User: The target is a bacterial DUF3158 family protein: MFRQYRDIFERIENVREDIRKTIFMREQLIETFNQSLGGLRLSMRLRKRSGGLLAWRNIATRSSKQRDYDLLHYRDDLGRLPQTVRNQLLQFDKQRILLNLNWSMLQHESKQLNQAAKKIEANTTVIEPMLS

The starting nanobody is: QVKLQQSGGGLVQPGGSLRLSCAASESVLGEAVLGWYRQAPGNQRELVATIFLDGLTTYADSVKGRFTISRDNAKNTVYLQMNNLEPGDTAVYYCNLKIVDRGGGPRNYWGQGTQVTVSS

This is the structural model for those sequences.
Amino acid sequence: MFRQYRDIFERIENVREDIRKTIFMREQLIETFNQSLGGLRLSMRLRKRSGGLLAWRNIATRSSKQRDYDLLHYRDDLGRLPQTVRNQLLQFDKQRILLNLNWSMLQHESKQLNQAAKKIEANTTVIEPMLS
Amino acid sequence: QVKLQQSGGGLVQPGGSLRLSCAASESVLGEAVLGWYRQAPGNQRELVATIFLDGLTTYADSVKGRFTISRDNAKNTVYLQMNNLEPGDTAVYYCNLKIVDRGGGPRNYWGQGTQVTVSS
């Protein structure tokens, strides 16, 4: 609950720390995928146009129109893989979804906090001199 | 500052088992990427196993099905269970903790290393 103007800045700092953690975990997830499953025709990458979300990409597809980053879009390719590899892909996909959720929530909260702070500061700057 | 204290290891015959332990000085395992690395003489340090926040584990191809990484957050300890050991598993094993420190950037913390020797 925000009771005072300074509570916004405290929350902004906490959000910044959580963003740094999320960025690090995304980088580690991609690196771990490349080290353990990097020989697959599927890869995981950040897509900056989608707000920096982790997405699946079929490396064999060169079309820029490939925009479905859901793992199930590649289910025919999955069916050709050993069960242990499919299970690993599922676990990577769960982590991808959770990190994307955290990223999206943090970006939205950061935006809301900054907007609130700007409104309070702008109105205070105009009105406070009027009171004296 | 996270300090990592390793235990376990030693000499074992082929086909044997060992369990490595790595205790963290702080309660941070729930916020970190944990791993085990190994280095044989003359070789580069290589990743053996990783465990992520939600329990995602990965393994190098050479150890899949034989090694298991696990953690006990209550004991602040990460483990590597090594079964069916082979002479090629002979190396110094290092635990690793990767975390973003508050107010800082990414940090790697390393254990002191423990020798595992599989003599044929």

Advisor: All structures and binding outcomes here are computed predictions, not measurements.

User: Numbering sequentially along each chain, the first trial is A32L in the binder's CDR1, where alanine only grazes target M25. What happens?

Advisor: Predicted affinity falls, so the starting design remains the baseline. The variant cannot be placed reliably on the target. Leucine may be too bulky here, but there are no contacts to confirm that.

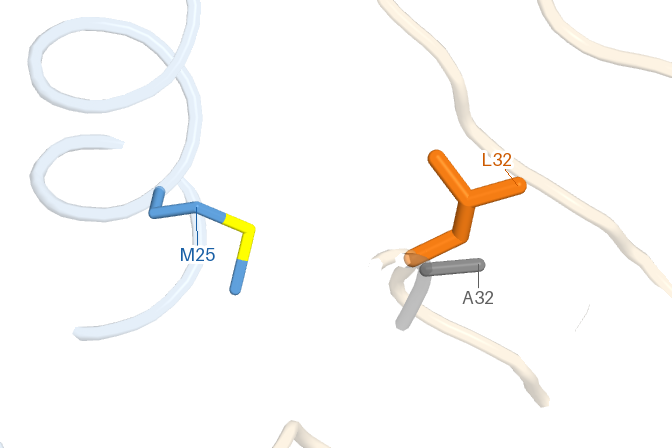
A32L beside target M25, with the old side chain gray, the new one orange and the target blue. Throughout, dashed lines are the polar contacts of just the one model drawn; a bond that most other predictions lack is treated as absent in the text.

User: What about D101P with P106I in CDR3? D101 brushes target E17, and P106 rests on target F24.

Advisor: The calculation favors the pair, which becomes the baseline. P101 still brushes target E17, and I106 stays on F24. Binder V33 now also reaches target F24, and binder L53 meets target Q95 and L99. Moving the proline may set the loop up for better nonpolar packing, though neither change can be credited alone.

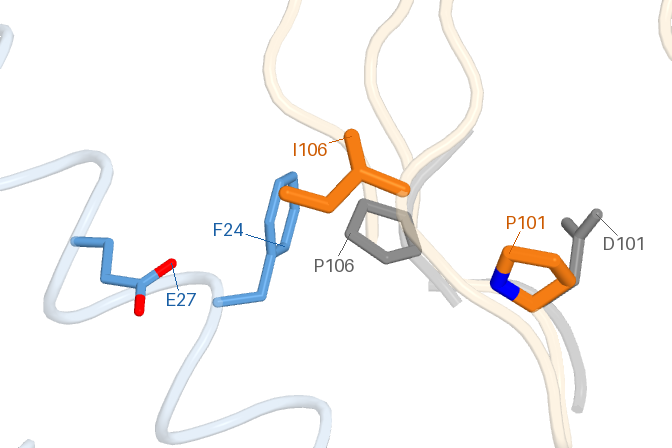
P106I and D101P with target F24 and E27.

User: Next come F52S, L53Q, V100I and R102Y. In CDR2, F52 covers target M25, Q28, L29 and T32, while L53 touches target M25, Q95 and L99. In CDR3, V100 lies against target K21 and F24, while R102 hydrogen-bonds to target N14 and touches E17.

Advisor: Computed binding drops sharply, and the baseline stands. No dependable pose emerges. Making the nonpolar CDR2 side chains polar is a plausible cause, but the CDR3 changes could contribute.

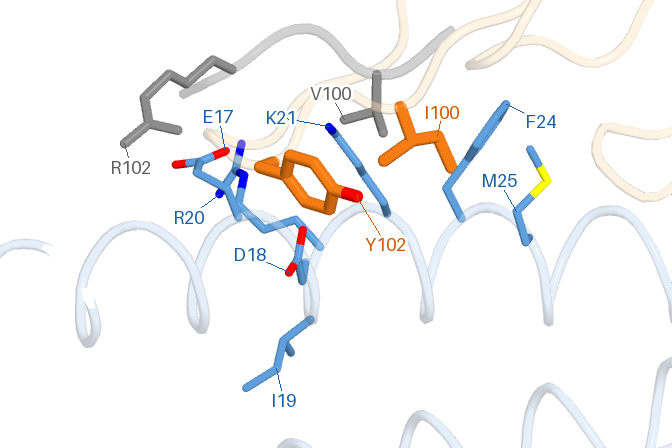
R102Y and V100I, laid onto the earlier design's pose, near target E17, R20, K21 and F24.

User: How do V100P and G103S fare? V100 contacts target K21 and F24, and the G103 backbone hydrogen-bonds to target E17.

Advisor: They bring a large predicted loss and are dropped. P100 keeps only target F24, S103 has no stable contact, and binder E31 loses its salt bridge to target K21. Both changes restrict the backbone, which may distort CDR3.

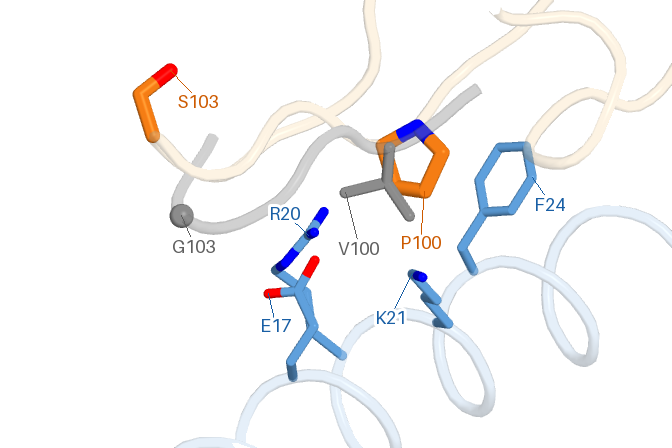
V100P and G103S with target E17, R20, K21 and F24.

User: And V100P alone, replacing that same valine against target K21 and F24?

Advisor: It is strongly disfavored by the calculation and is discarded. With no reliable pose the cause is uncertain, but proline's ring and missing backbone NH may not suit this part of the loop. It could account for the previous loss without G103S.

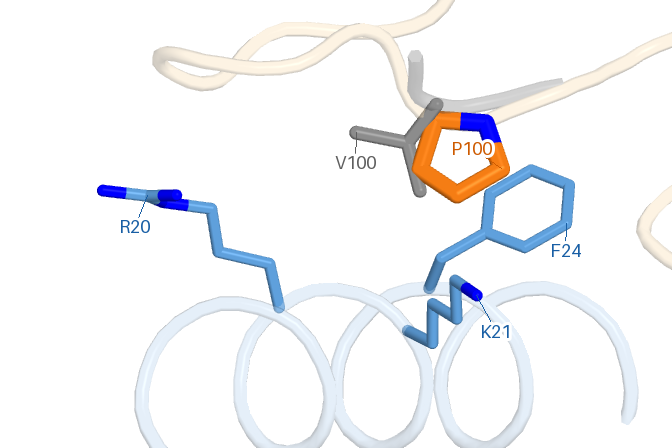
V100P near target R20, K21 and F24.

User: What of D54N, L56F and T57I in CDR2, plus I99Y in CDR3? L56 sits on target Q91 and F92, while D54, T57 and I99 skim target Q95, Q88 and F24, respectively.

Advisor: Predicted affinity rises, and all four join the baseline. F56 spans target L29, Q91, F92 and Q95, and N54 hydrogen-bonds to target Q95. I57 has no lasting contact, and Y99 remains marginal. Elsewhere, binder Y37 hydrogen-bonds to target Q35, and binder K98 forms a salt bridge with target E31. The aromatic ring probably fills the space between target helices better than leucine, although this trial does not isolate it.

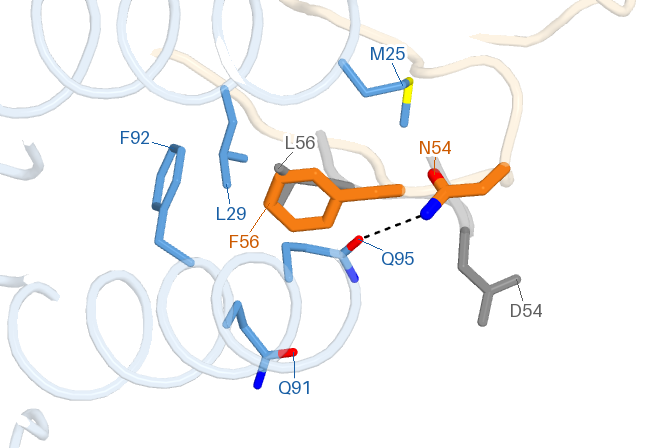
L56F and D54N with target M25, L29, Q91, F92 and Q95.

User: What does F52S do by itself? The ring lies across target M25, Q28, L29 and T32.

Advisor: Computed binding goes down, so F52 stays. Serine makes no steady contact with the target, and is probably too small and polar to cover that helix surface.

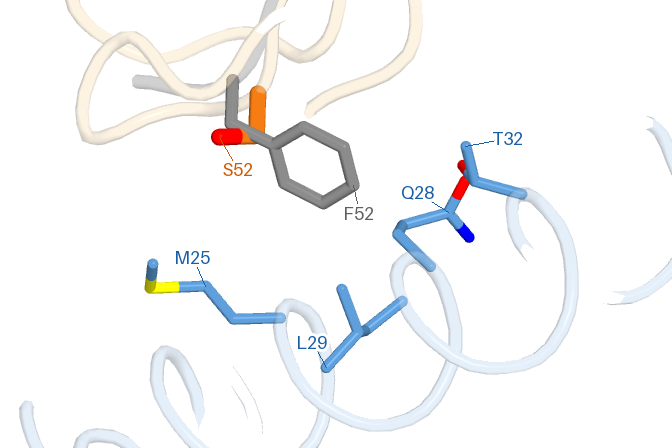
F52S facing target M25, Q28, L29 and T32.

User: Suppose that ring instead changes by F52Y, along with T50A, where threonine hardly meets target T32?

Advisor: The pair is disfavored by the calculation and is not kept. A50 remains peripheral. Y52 contacts target Q28, L29 and T32, hydrogen-bonding to T32 and the backbone of the other two, but leaves M25. Those bonds may not repay the cost of removing water from the hydroxyl, and T50A may share the blame.

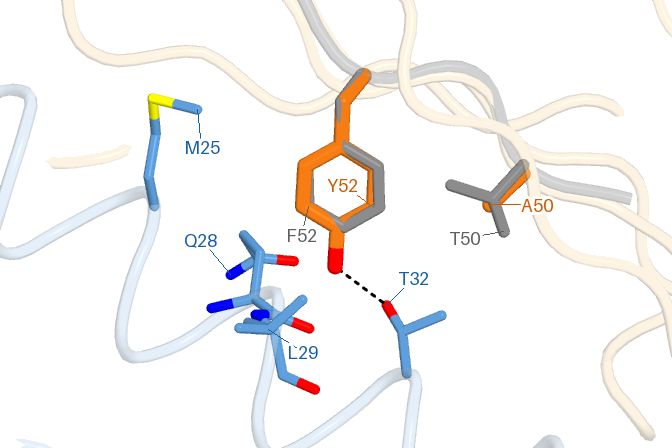
F52Y and T50A with target M25, Q28, L29 and T32.

User: How about A32S? This CDR1 alanine now has no consistent target contact.

Advisor: Predicted affinity is essentially unchanged, and the baseline keeps alanine. Serine finds no partner either, so a small replacement seems to be tolerated.

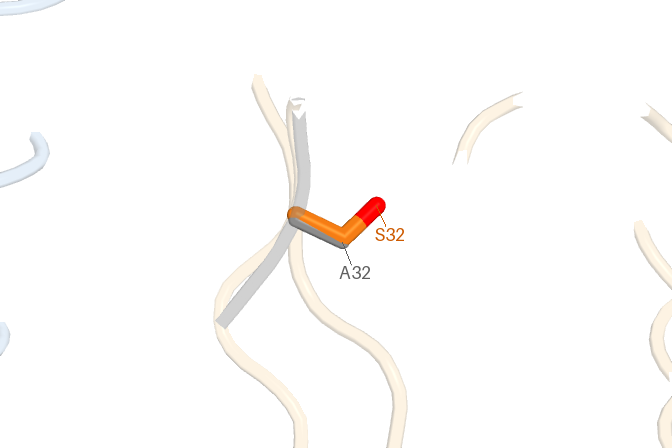
A32S, with no target residue near enough to draw.

User: Next are F52I and G103Q. F52 covers target M25, Q28, L29 and T32, and G103 makes its backbone hydrogen bond to target E17.

Advisor: The result is a predicted loss, leaving the baseline intact. I52 reaches only target L29, while Q103 loses the hydrogen bond and just brushes target R20. A branched side chain may be a poor substitute for a flat ring, though the two effects are not separated.

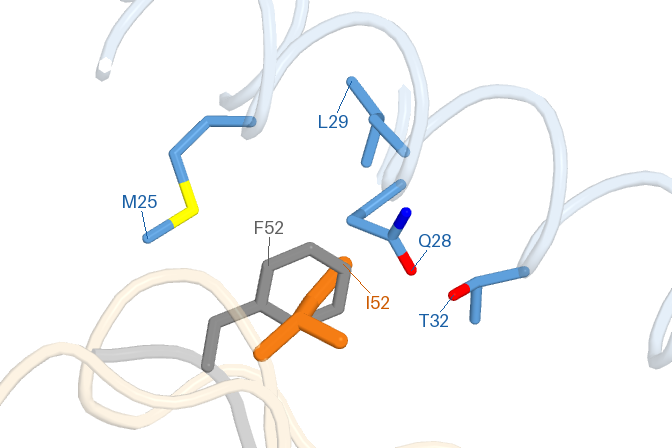
F52I against target M25, Q28, L29 and T32.

User: What happens with V100M, at the CDR3 valine touching target K21 and F24?

Advisor: Computed binding goes up, and M100 enters the baseline. It lies against target R20 and F24 and makes a backbone hydrogen bond to R20. Binder R102 and G103 give up their hydrogen bonds to target N14 and E17. The longer, flexible side chain likely fits the aromatic ring and arginine's hydrocarbon stem well enough to compensate.

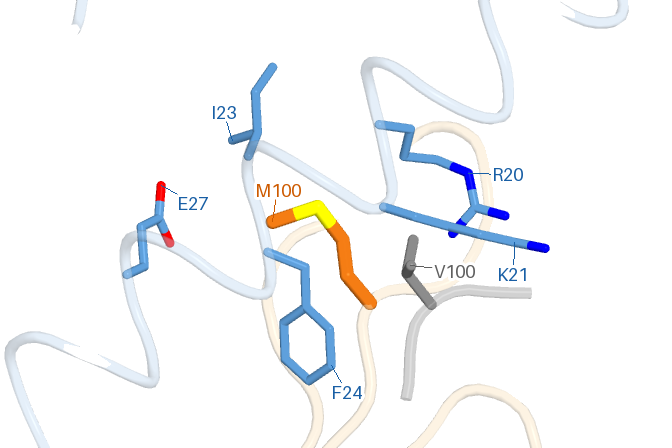
V100M among target R20, K21, I23, F24 and E27.

User: And T50R in CDR2, where threonine only grazes target T32?

Advisor: Predicted affinity falls, so threonine is retained. R50 gains a salt bridge with target E31 and a hydrogen bond to target T32. However, binder M100 loses its hydrogen bond to target R20, and binder E31 and L53 lose packing against target K21. Accommodating arginine may shift the binder away from more useful contacts.

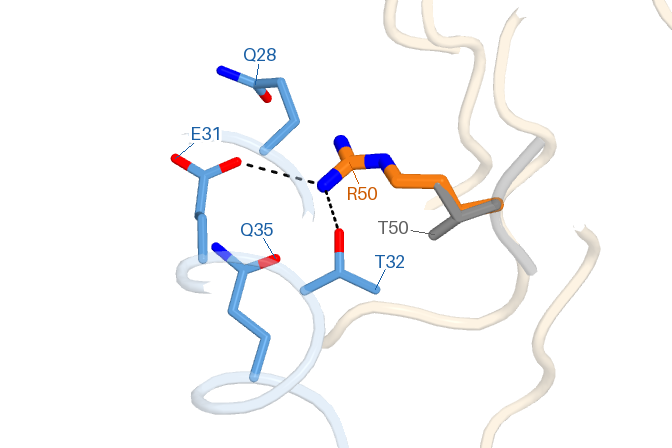
T50R with target Q28, E31, T32 and Q35.

User: Consider Y59R with K98P. The Y59 backbone hydrogen-bonds to target Q88, and K98 touches target F24 while pairing with target E31.

Advisor: The calculation strongly disfavors them, and neither is carried forward. R59 scarcely reaches target Q88. P98 touches target F24 and Q28 but cannot form the salt bridge, and binder L53 leaves target K21 and F24. Lost polar contacts and a constrained CDR3 base could both matter.

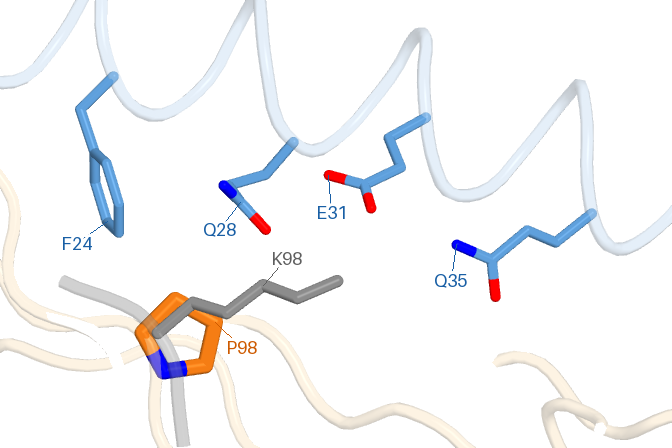
K98P near target F24, Q28, E31 and Q35.

User: What if F56L and I106P restore the starting residues? F56 contacts target L29, Q91, F92 and Q95, and I106 contacts target F24 and E27.

Advisor: Computed binding falls steeply, so the baseline holds. L56 keeps just target Q91 and F92, and P106 just target F24. This suggests that the wider coverage matters at one or both positions.

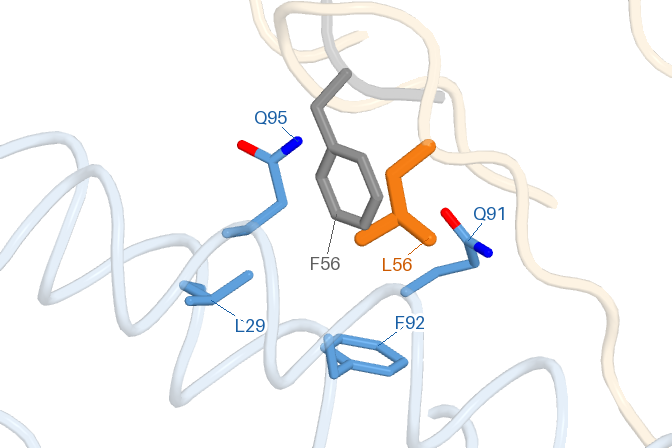
F56L with target L29, Q91, F92 and Q95.

User: Another trial combines V33F, F56N, R102K and I106Y. V33 sits on target F24 and Q28, and R102 forms a salt bridge with target E17 beside the like-charged R20. F56 and I106 have the contacts just described.

Advisor: There is a large predicted loss, and the set is rejected. The variant has no trustworthy pose, so contacts cannot explain it. Crowding around target F24 and removal of the binder's F56 ring are both possibilities.

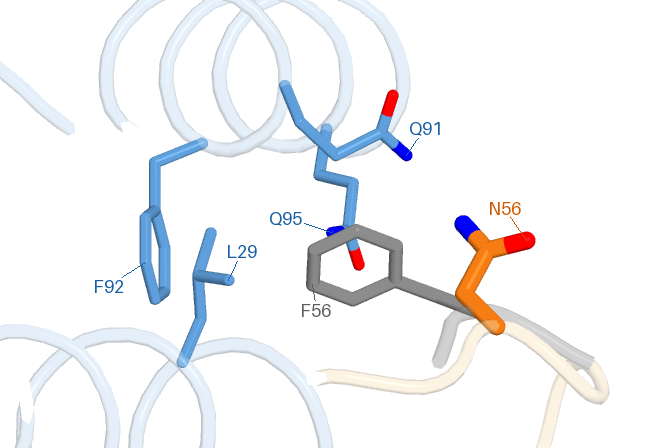
F56N beside target L29, Q91, F92 and Q95.

User: How do K98N and P101D compare? K98 engages target F24 and E31, while P101 lightly touches target R20.

Advisor: Predicted affinity goes down, and the baseline is unchanged. N98 touches target F24 and Q28 without the salt bridge, and D101 has no stable contact. Binder R102 also loses its salt bridge to target E17. A less positive CDR3 may suit these target glutamates less well, and removing proline may loosen the loop.

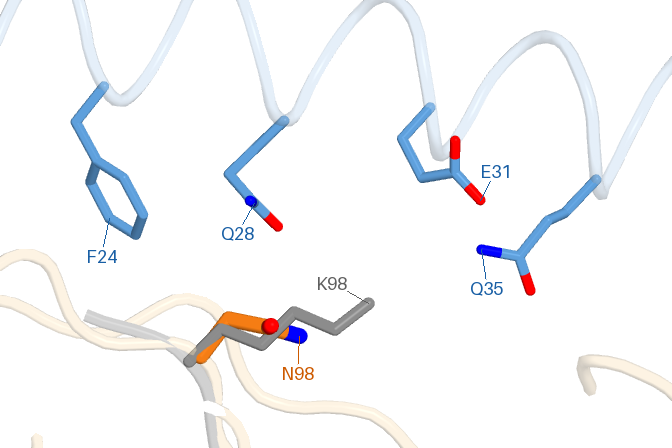
K98N with target F24, Q28, E31 and Q35.

User: What about N54S and F56V? N54 touches target M25 and hydrogen-bonds to Q95, and F56 spans target L29, Q91, F92 and Q95.

Advisor: Computed binding is far lower, so both are set aside. S54 preserves the hydrogen bond, but V56 reaches only target Q95. Lost aromatic packing is the likelier cause, though it is not tested alone.

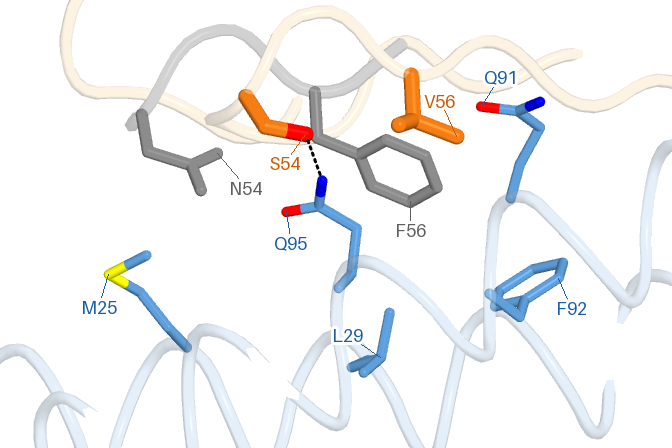
F56V and N54S with target M25, L29, Q91, F92 and Q95.

User: And F52T, with the ring now resting on target Q28, L29 and T32?

Advisor: Predicted affinity drops greatly, and F52 is kept. Threonine makes no lasting contact, and binder M100 loses its hydrogen bond to target R20. Like serine, it appears too short to replace the ring.

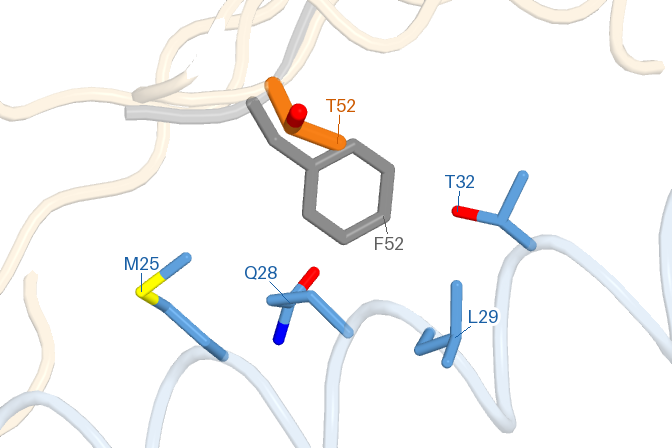
F52T facing target M25, Q28, L29 and T32.

User: Which design comes out best overall?

Advisor: It carries D54N, L56F, T57I, I99Y, V100M, D101P and P106I, with a confidently modelled interface and far better predicted binding than the start. Its sequence is: QVKLQQSGGGLVQPGGSLRLSCAASESVLGEAVLGWYRQAPGNQRELVATIFLNGFITYADSVKGRFTISRDNAKNTVYLQMNNLEPGDTAVYYCNLKYMPRGGGIRNYWGQGTQVTVSS

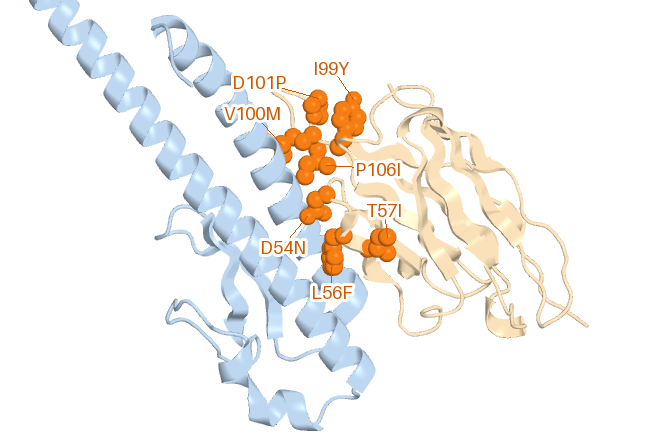
The final complex, with the target pale blue, the binder pale orange and side chains that differ from the start as orange spheres.

User: What does this target want from a binder?

Advisor: The predictions favor broad nonpolar coverage of its helices. In CDR2, that means phenylalanine at 52, against target Q28, L29 and T32, and at 56, against target L29, Q91, F92 and Q95, though the evidence for 56 comes from combined changes. At 100, long, flexible methionine is favored against target R20 and F24. Binder V33, L53 and I106 supply further nonpolar contact around target F24.

The favored design also has polar partners, none tested alone: binder K98 and R102 offer positive charges to target E31 and E17, and binder N54 and Y37 hydrogen-bond to target Q95 and Q35.

The calculation disfavors small polar residues at binder position 52, proline at 100, leucine at 32 and arginine at 50, as well as combinations that shrink F56 or replace K98. An extra hydrogen bond or salt bridge does not ensure a predicted gain, particularly when existing packing is lost.